Mutating a minibinder against a BRO1 domain-containing protein

The target is a BRO1 domain-containing protein from Heterotrichida, possibly a single domain of it.

Target sequence: MDETMNLTDCMRSFEESWFEEFKQEATKGSIEAQITYSQMLLKGIGAGRPNVNLGLQYLRNASRRSAEACLRLGKMYLKGKYVPANITQAYFYLRLATLYRCKCGKFAEEYHAKRVSNVHLCYPTEATELLKLLPNDPQLEQKFKEEFAVWKGN

Starting binder: SSLSSSEAEALLSDDDDEEDEDDEGYDVEEGRRTLRRIFRRQGLGEQFEQIMAVANALAETDDPATQKEIQEAFKEQVKRVKLAFGRRDFFRR

Co-folded model of the target and the binder:
Amino acid sequence: MDETMNLTDCMRSFEESWFEEFKQEATKGSIEAQITYSQMLLKGIGAGRPNVNLGLQYLRNASRRSAEACLRLGKMYLKGKYVPANITQAYFYLRLATLYRCKCGKFAEEYHAKRVSNVHLCYPTEATELLKLLPNDPQLEQKFKEEFAVWKGN
Amino acid sequence: SSLSSSEAEALLSDDDDEEDEDDEGYDVEEGRRTLRRIFRRQGLGEQFEQIMAVANALAETDDPATQKEIQEAFKEQVKRVKLAFGRRDFFRR
């Protein structure tokens, strides 16, 4: 028995182990785990192959409480990645992301000092910048208001 | 349209949307990049790199006894990172 495991096998094993961990926490309701698990499902990491429908399901569920999830969905609809491109849906999720509070100014010094990407840490602000790329069309805002009213359950 | 597609794509880019991969075309680099990002966000970037270093060491040897020792080190490092990851609020929020 020569080589029993190479880098690819190590990465696959590692990914499979963490896939199960994130799946467990996502089904328990952790929003961060739902976003992470959705990324793994969309890309096929740890699952053997992509599961786009389930990944989107978790991401849409997370968007109810997460600006990051809203931003990810908005970008997907702008680019047509994993879903057909749809500017109305992109506008909806980006606008929804802007309704969340920015955490940038209240984070611990250590968190701010890392500065990996301020855009990552300020999802509502990034959504605001992305909205500037969309047509200045009052119908998009009108459709947002109508869909948001339904989204809220009222 | 007031912006070209290249300008829009530059503003839309992030660290996980570079290319599409098929089911059969799983890319070890894509998985590595995605997990690296996840671990860095939790402050575990150095631990992730330590795990990758152990995995790379496994790929560099043909000696079965050494491979077995490295595999055990890999498993132990994964276990320690899981414990550290579980102590964070990541799973509870």
């Amino acid at each position: 028995m020569d080589e029993t495991m190479n880098l690819t096998d190590c990465m696959r094993s590692f990914e499979e182990s963490w896939f199960e961990e994130f799946k467990q926490e996502a089904t328990k309701g952790s929003i961060e785990a739902q976003i992470t698990y959705s990324q793994m499902l969309l890309k096929g990491i740890g699952a053997g192959r992509p599961n786009v429908n389930l990944g989107l399901q978790y991401l849409r569920n997370a968007s109810r409480r997460s600006a990051e999830a809203c931003l990810r969905l908005g970008k997907m609809y702008l680019k047509g990645k994993y879903v057909p491109a749809n500017i109305t849906q992109a506008y909806f999720y980006l606008r929804l992301a802007t309704l969340y509070r920015c955490k940038c100014g209240k984070f611990a010094e250590e968190y701010h000092a890392k500065r990996v990407s301020n855009v990552h840490l300020c999802y509502p602000t990034e959504a605001t910048e992305l909205l500037k790329l969309l047509p200045n069309d009052p119908q998009l805002e009108q459709k947002f208001k109508e869909e948001f009213a339904v989204w809220k359950g009222n | 349209s007031s912006l070209s597609s290249s300008e829009a794509e530059a503003l839309l880019s992030d660290d996980d949307d570079e290319e599409d991969e098929d089911d059969e075309g799983y890319d070890v680099e894509e998985g590595r990049r995605t997990l690296r990002r996840i671990f860095r966000r939790q402050g575990l970037g150095e631990q992730f790199e330590q795990i990758m270093a152990v995995a790379n060491a496994l790929a560099e040897t043909d000696d079965p006894a050494t491979q077995k020792e490295i595999q055990e080190a890999f498993k132990e490092q994964v276990k320690r990172v899981k414990l550290a990851f579980g102590r964070r609020d990541f799973f509870r929020r």

All structures and binding effects described here are computed, and none has been measured.

The first step mutates the binder with L11F/A59I, and the prediction is that binding is flat. In helix 1, F11 trades a glancing contact with target L130 for packing against target E126. In helix 3, I59 reaches target L7, which alanine did not. Binder L12 meanwhile loses target L130, so the added hydrophobic bulk may only redistribute contact. The starting design remains the current lead.

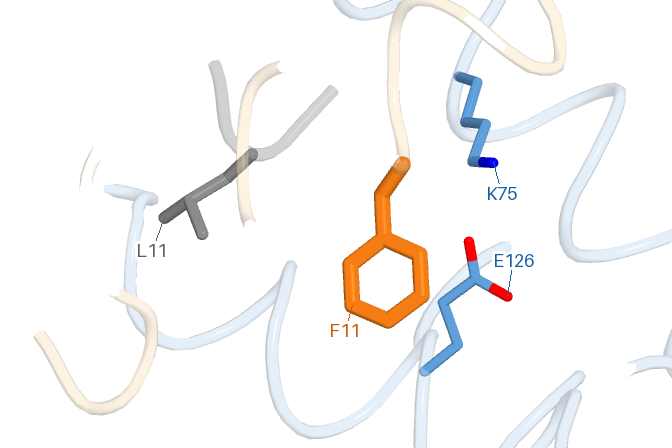
L11F near target K75 and E126, with the old binder laid onto the new pose, the old side chain in gray, the new one in orange and target residues in blue. These views use one predicted model apiece and draw its polar contacts as dashes; the text goes by what most predictions agree on, which may be fewer bonds.

With Q42Y/Q67R in place, predicted binding rises. Q42, in helix 2, had no steady partner, whereas Y42 lies against target F22 and E32 and hydrogen-bonds to target T36. Tyrosine suits such a mixed site, offering both a ring and a hydroxyl. In helix 4, Q67 only brushed target T4, but R67 hydrogen-bonds to it and forms a salt bridge with target D2. Either mutation could carry the gain, and both enter the current lead.

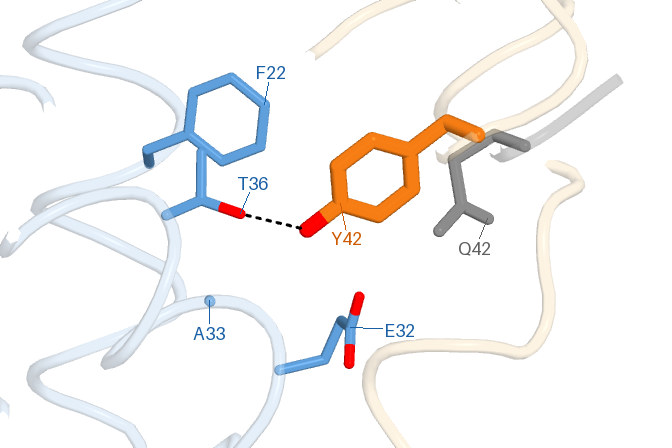
Q42Y beside target F22, E32, A33 and T36.

Checked in silico, L11M/R93N looks like a wash. In the current lead, L11 rests against target R115, L121 and E126. The flexible M11 keeps E126 but shifts to target E129 and L130, while its backbone hydrogen-bonds to target K75. At the binder's tail, R93 had no steady contact and N93 merely grazes the target. One set of contacts seems to replace another, and neither mutation is kept.

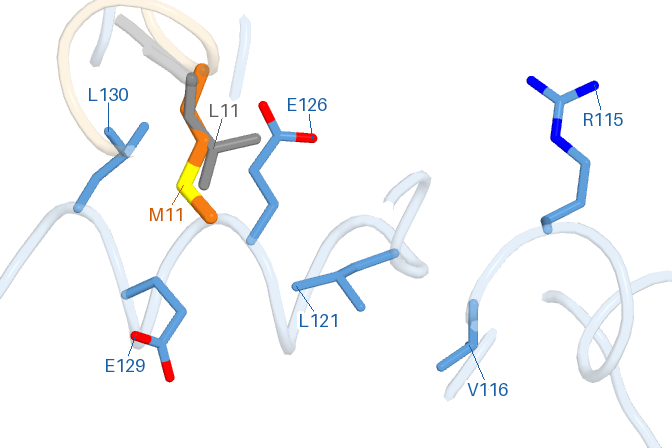
L11M among target R115, V116, L121, E126, E129 and L130.

In essence, L3G/F48Y moves predicted binding nowhere. Glycine gives up the contacts of the binder's opening loop with target V119 and E129, which suggests they contribute little. In helix 3, Y48 meets target F14 just as phenylalanine did, preserving an aromatic pair. The current lead stands.

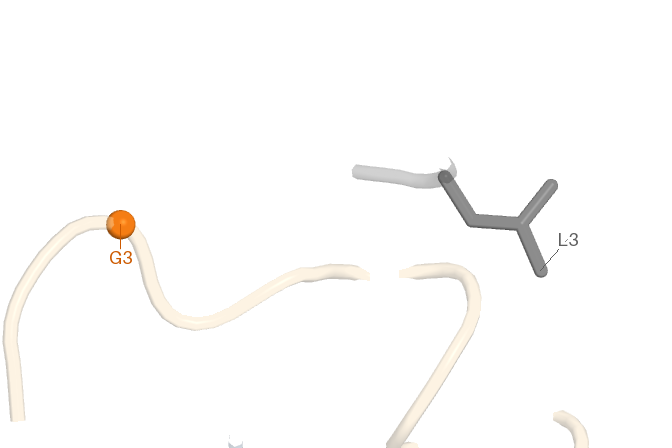
L3G, with the old binder laid onto the new pose and no target residue close enough to draw.

The computed call for F48M is that binding is down. Methionine still touches target F14, but elsewhere binder R67 and Q71 lose polar links to target D2, T4 and M5. Since tyrosine was tolerated, position 48 probably benefits from a rigid aromatic ring, although the local contacts do not explain the distant losses. F48 stays.

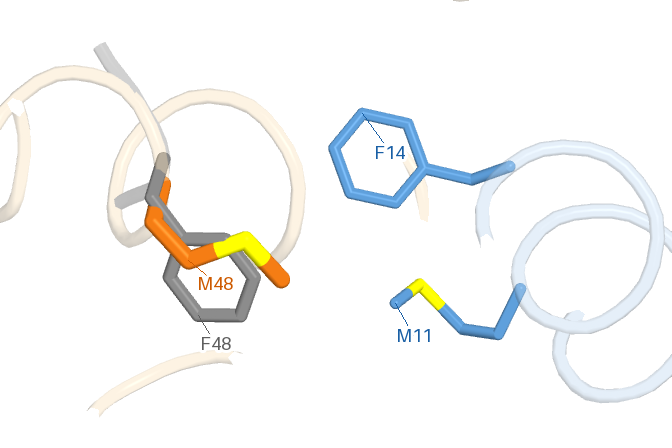
F48M next to target M11 and F14.

With G31N in place, modelled binding rises. Glycine, in helix 2, hardly reached target E15 and I45. Asparagine lies against both and hydrogen-bonds to E15, so a modest side chain appears to fill unused space. Binder Y26 also gains contact with target T8 and R12, while binder E30 loses its salt bridge to target K43. N31 joins the current lead.

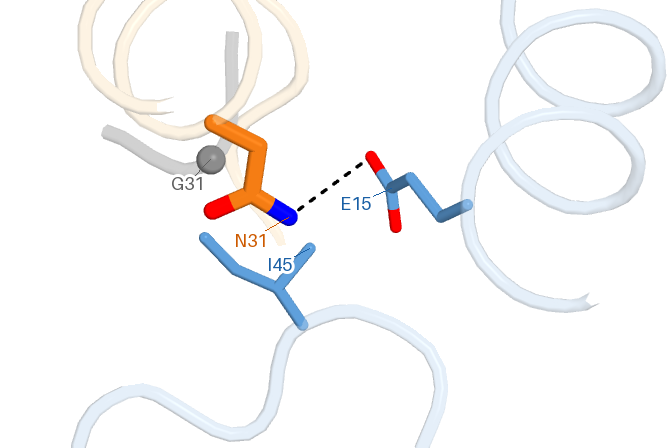
G31N beside target E15 and I45.

In silico, L58N/Q71R looks like a large downgrade. R71, in helix 4, still touches target M5 but lacks glutamine's hydrogen bond to its backbone. L58, in helix 3, only skimmed target M5, N6 and C10, and N58 only skims target L7. The lost hydrogen bond may matter, or a polar residue at 58 may loosen the binder's own helix packing. The step cannot separate these, and both mutations are dropped.

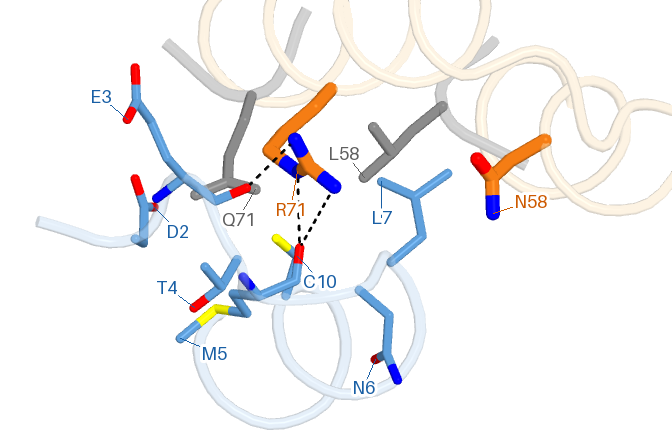
Q71R and L58N along target residues D2 to L7 and C10.

F85Y/D89K pushes predicted binding upward. Both positions lie in helix 4. Y85 keeps phenylalanine's contacts with target W18 and F22 and adds a hydrogen bond to target E25. D89 had no steady partner, but K89 forms a salt bridge with that same glutamate. A hydroxyl and a positive charge plausibly suit this acidic rim better than a bare ring and a carboxylate. The pair is carried forward together.

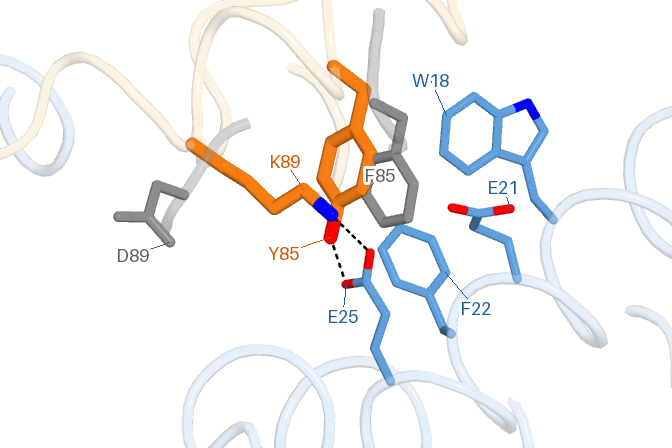
F85Y and D89K facing target W18, E21, F22 and E25.

For E19D/K82H, the computed verdict is that binding is flat. The shorter D19, in a loop, loses glutamate's salt bridges to target K43 and K81. In helix 4, H82 exchanges lysine's salt bridge to target E21 for hydrogen bonding with target S17, W18 and E21. The changes may offset each other, or both may be minor. The current lead is unchanged.

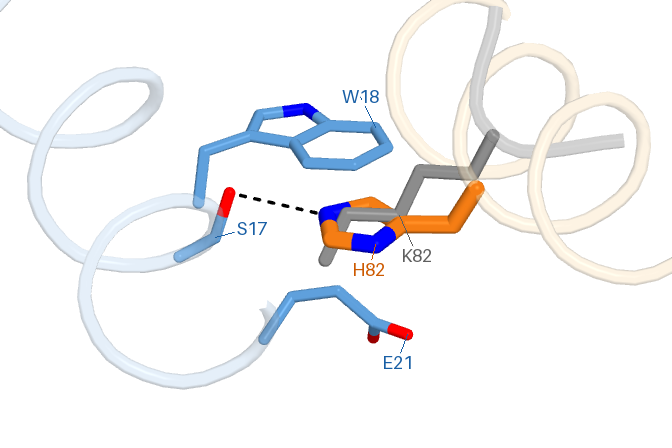
K82H near target S17, W18 and E21.

With V81W in place, predicted binding falls sharply. Valine, in helix 4, sits against target W18, whereas tryptophan finds no steady contact. The whole pose shifts, and binder I38 and R41 lose target Q39. The likely reading is that the large indole does not fit where valine did. V81 stays.

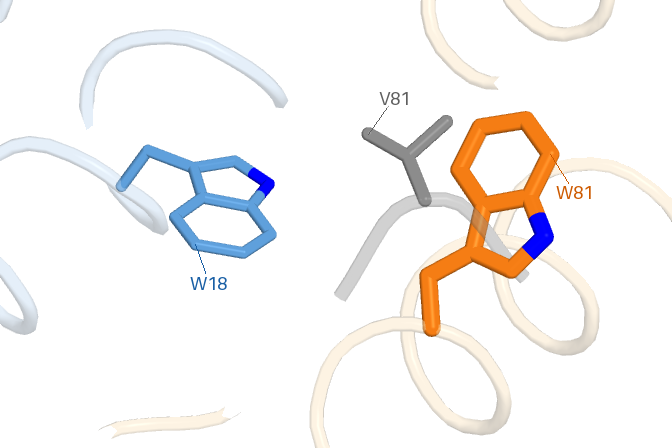
V81W next to target W18.

Assessed in silico, N31Y/L58S looks like a severe downgrade. N31 touched target I45 and L58 touched target N6, but the variant cannot be placed reliably on the target, so no new contacts can be read. Tyrosine may be too large for position 31. This is also the second large predicted loss involving a polar residue at 58, though neither isolates it. Both mutations are discarded.

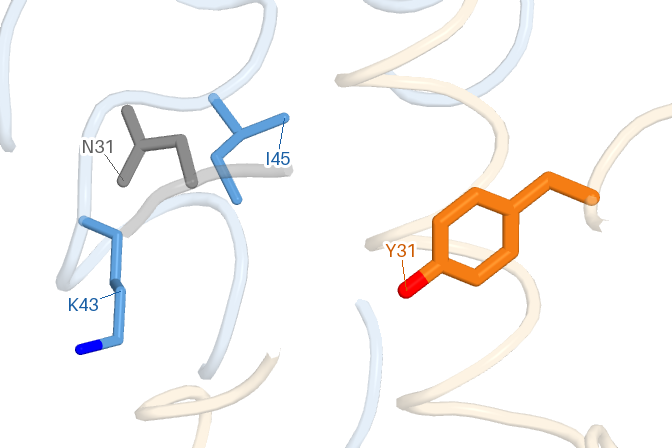
N31Y near target K43 and I45, with the variant laid onto the earlier design's pose.

Overall, N31V/V78M leaves predicted binding where it was. V31 keeps asparagine's contact with target I45 and also touches target E15. Valine's side chain cannot hydrogen-bond, which suggests that modest bulk matters more than polarity here. In helix 4, M78 retains valine's contact with target F14 and extends to target W18, without evident benefit. The current lead keeps N31 and V78.

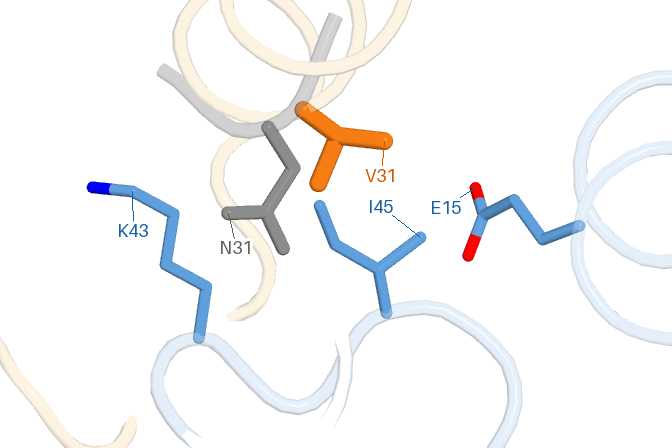
N31V among target E15, K43 and I45.

The prediction for A59E/R88Y is that binding is up. A59 had no steady contact, while E59 lies against target L7 and hydrogen-bonds to its backbone. Near the start of a helix, exposed backbone amides are natural partners for a carboxylate. I59 reached L7 earlier without a gain, so any benefit here may come from the hydrogen bond. In helix 4, Y88 replaces arginine's salt bridge to target E32 with a hydrogen bond and packing. The credit cannot be divided, and both mutations enter the current lead.

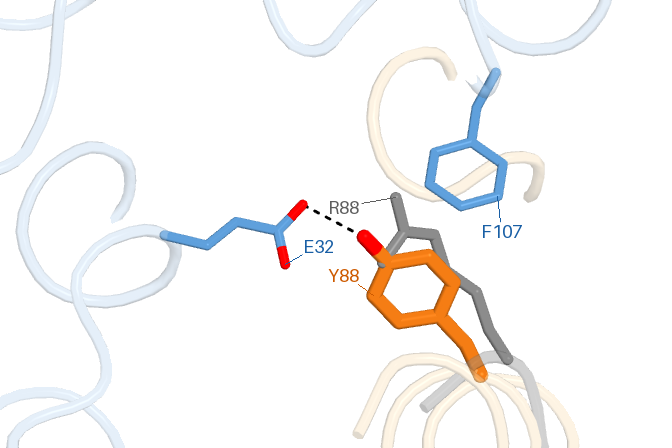
R88Y near target E32 and F107.

With E19N/V81I in place, modelled binding stays level. N19 settles against target K81, which E19 only brushes in the current lead. I81 meets target W18 as valine did, so the site appears to accept an extra methylene, though not tryptophan's bulk. Neither mutation is adopted.

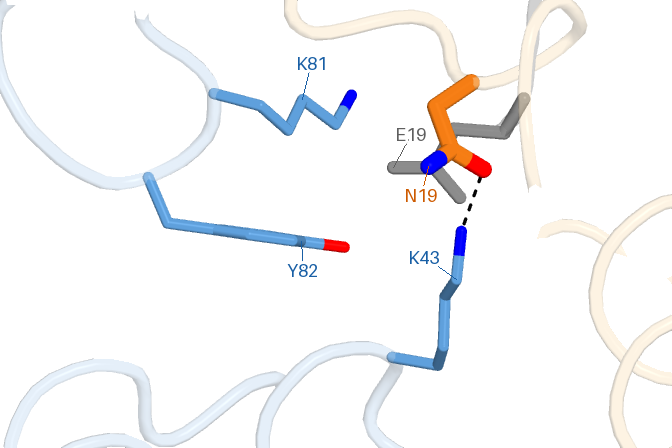
E19N near target K43, K81 and Y82.

Tested in silico, L12D/F74M looks like an even trade. L12, in helix 1, rested against target K75, L78 and K79, and aspartate holds none of them steadily. In helix 4, M74 keeps target C10 but loses phenylalanine's contact with target F14. The contacts do not explain why these losses cost so little. The current lead stays.

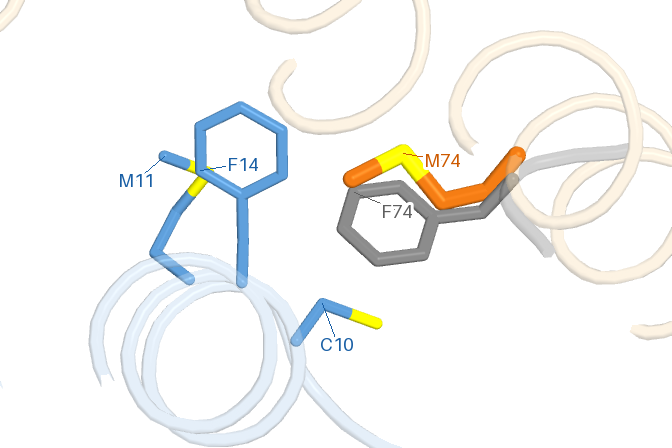
F74M beside target C10, M11 and F14.

In effect, R67K moves predicted binding neither way. Arginine hydrogen-bonded to target T4 and the backbone of target M5, while lysine keeps the charge but has no steady contact. Those bonds therefore seem dispensable, which hints, without proving, that Y42 supplied more of the earlier gain. R67 is retained.

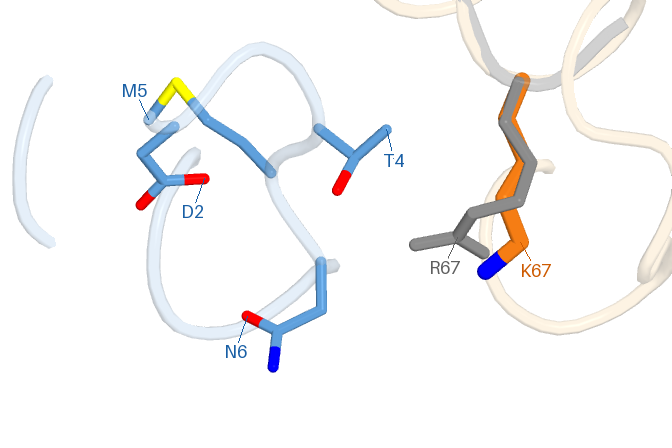
R67K near target D2, T4, M5 and N6.

The computed call for K75F is that binding is flat. In helix 4 of the binder, lysine had no steady partner and phenylalanine reaches target M5. However, binder A55 loses target M11 and binder F74 loses target F14, perhaps cancelling the new hydrophobic contact. The mutation is not kept.

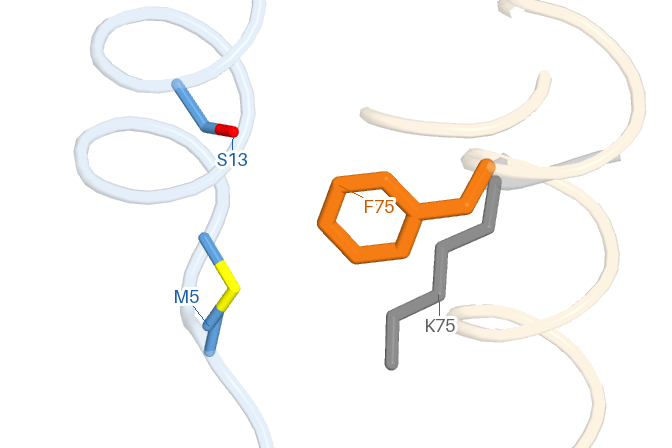
K75F near target M5 and S13.

With L12V/E19R in place, predicted binding holds steady. V12 keeps target K79, gives up target K75 and L78, and picks up target L130. R19, like glutamate, only grazes target K81, so reversing the charge seems to matter little. The current lead is unchanged.

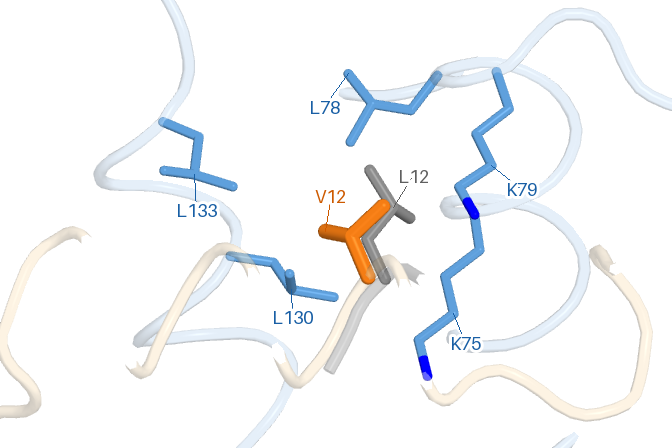
L12V among target K75, L78, K79, L130 and L133.

The best design overall is the lead reached with A59E/R88Y, carrying G31N/Q42Y/A59E/Q67R/F85Y/R88Y/D89K. It has a confidently modelled interface and is predicted to bind far better than the start.

Final binder: SSLSSSEAEALLSDDDDEEDEDDEGYDVEENRRTLRRIFRRYGLGEQFEQIMAVANALEETDDPATRKEIQEAFKEQVKRVKLAYGRYKFFRR

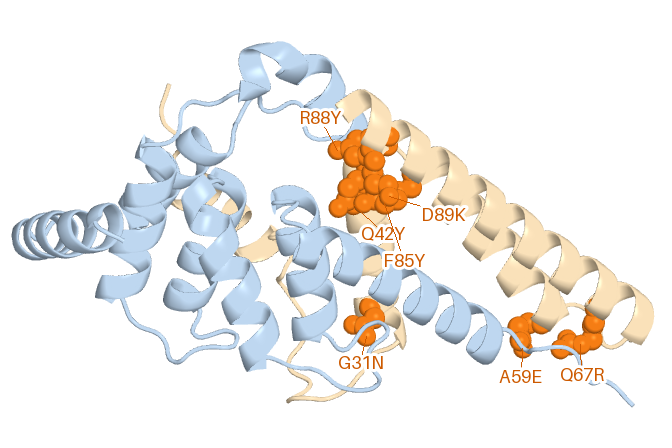
The final complex, with the target in pale blue, the binder in pale orange and side chains that differ from the start as orange spheres.

The predictions favor a binder that covers the target's hydrophobic M11, F14, W18 and F22 with well-fitted side chains from helices 2, 3 and 4. Binder F39, F48, I51, V78 and V81 form much of this core, with an aromatic ring preferred at 48 and a compact aliphatic residue at 81. A modest side chain at 31, against target I45, is the one gain traced to a single mutation.

Around the core, the predictions favor side chains that combine packing with polar contact, although each arrived as half of a pair. Tyrosines at binder 42, 85 and 88 meet target F22, E32, T36 and W18, lysine at 89 pairs with target E21 and E25, and glutamate at 59 meets the backbone of target L7. Binder positions 3, 11, 12, 19, 67 and 75 appear tolerant of the substitutions tried. The predictions argue against methionine at 48 and tryptophan at 81 and, less certainly because they were never tried alone, against tyrosine at 31, arginine at 71 and polar replacements for L58.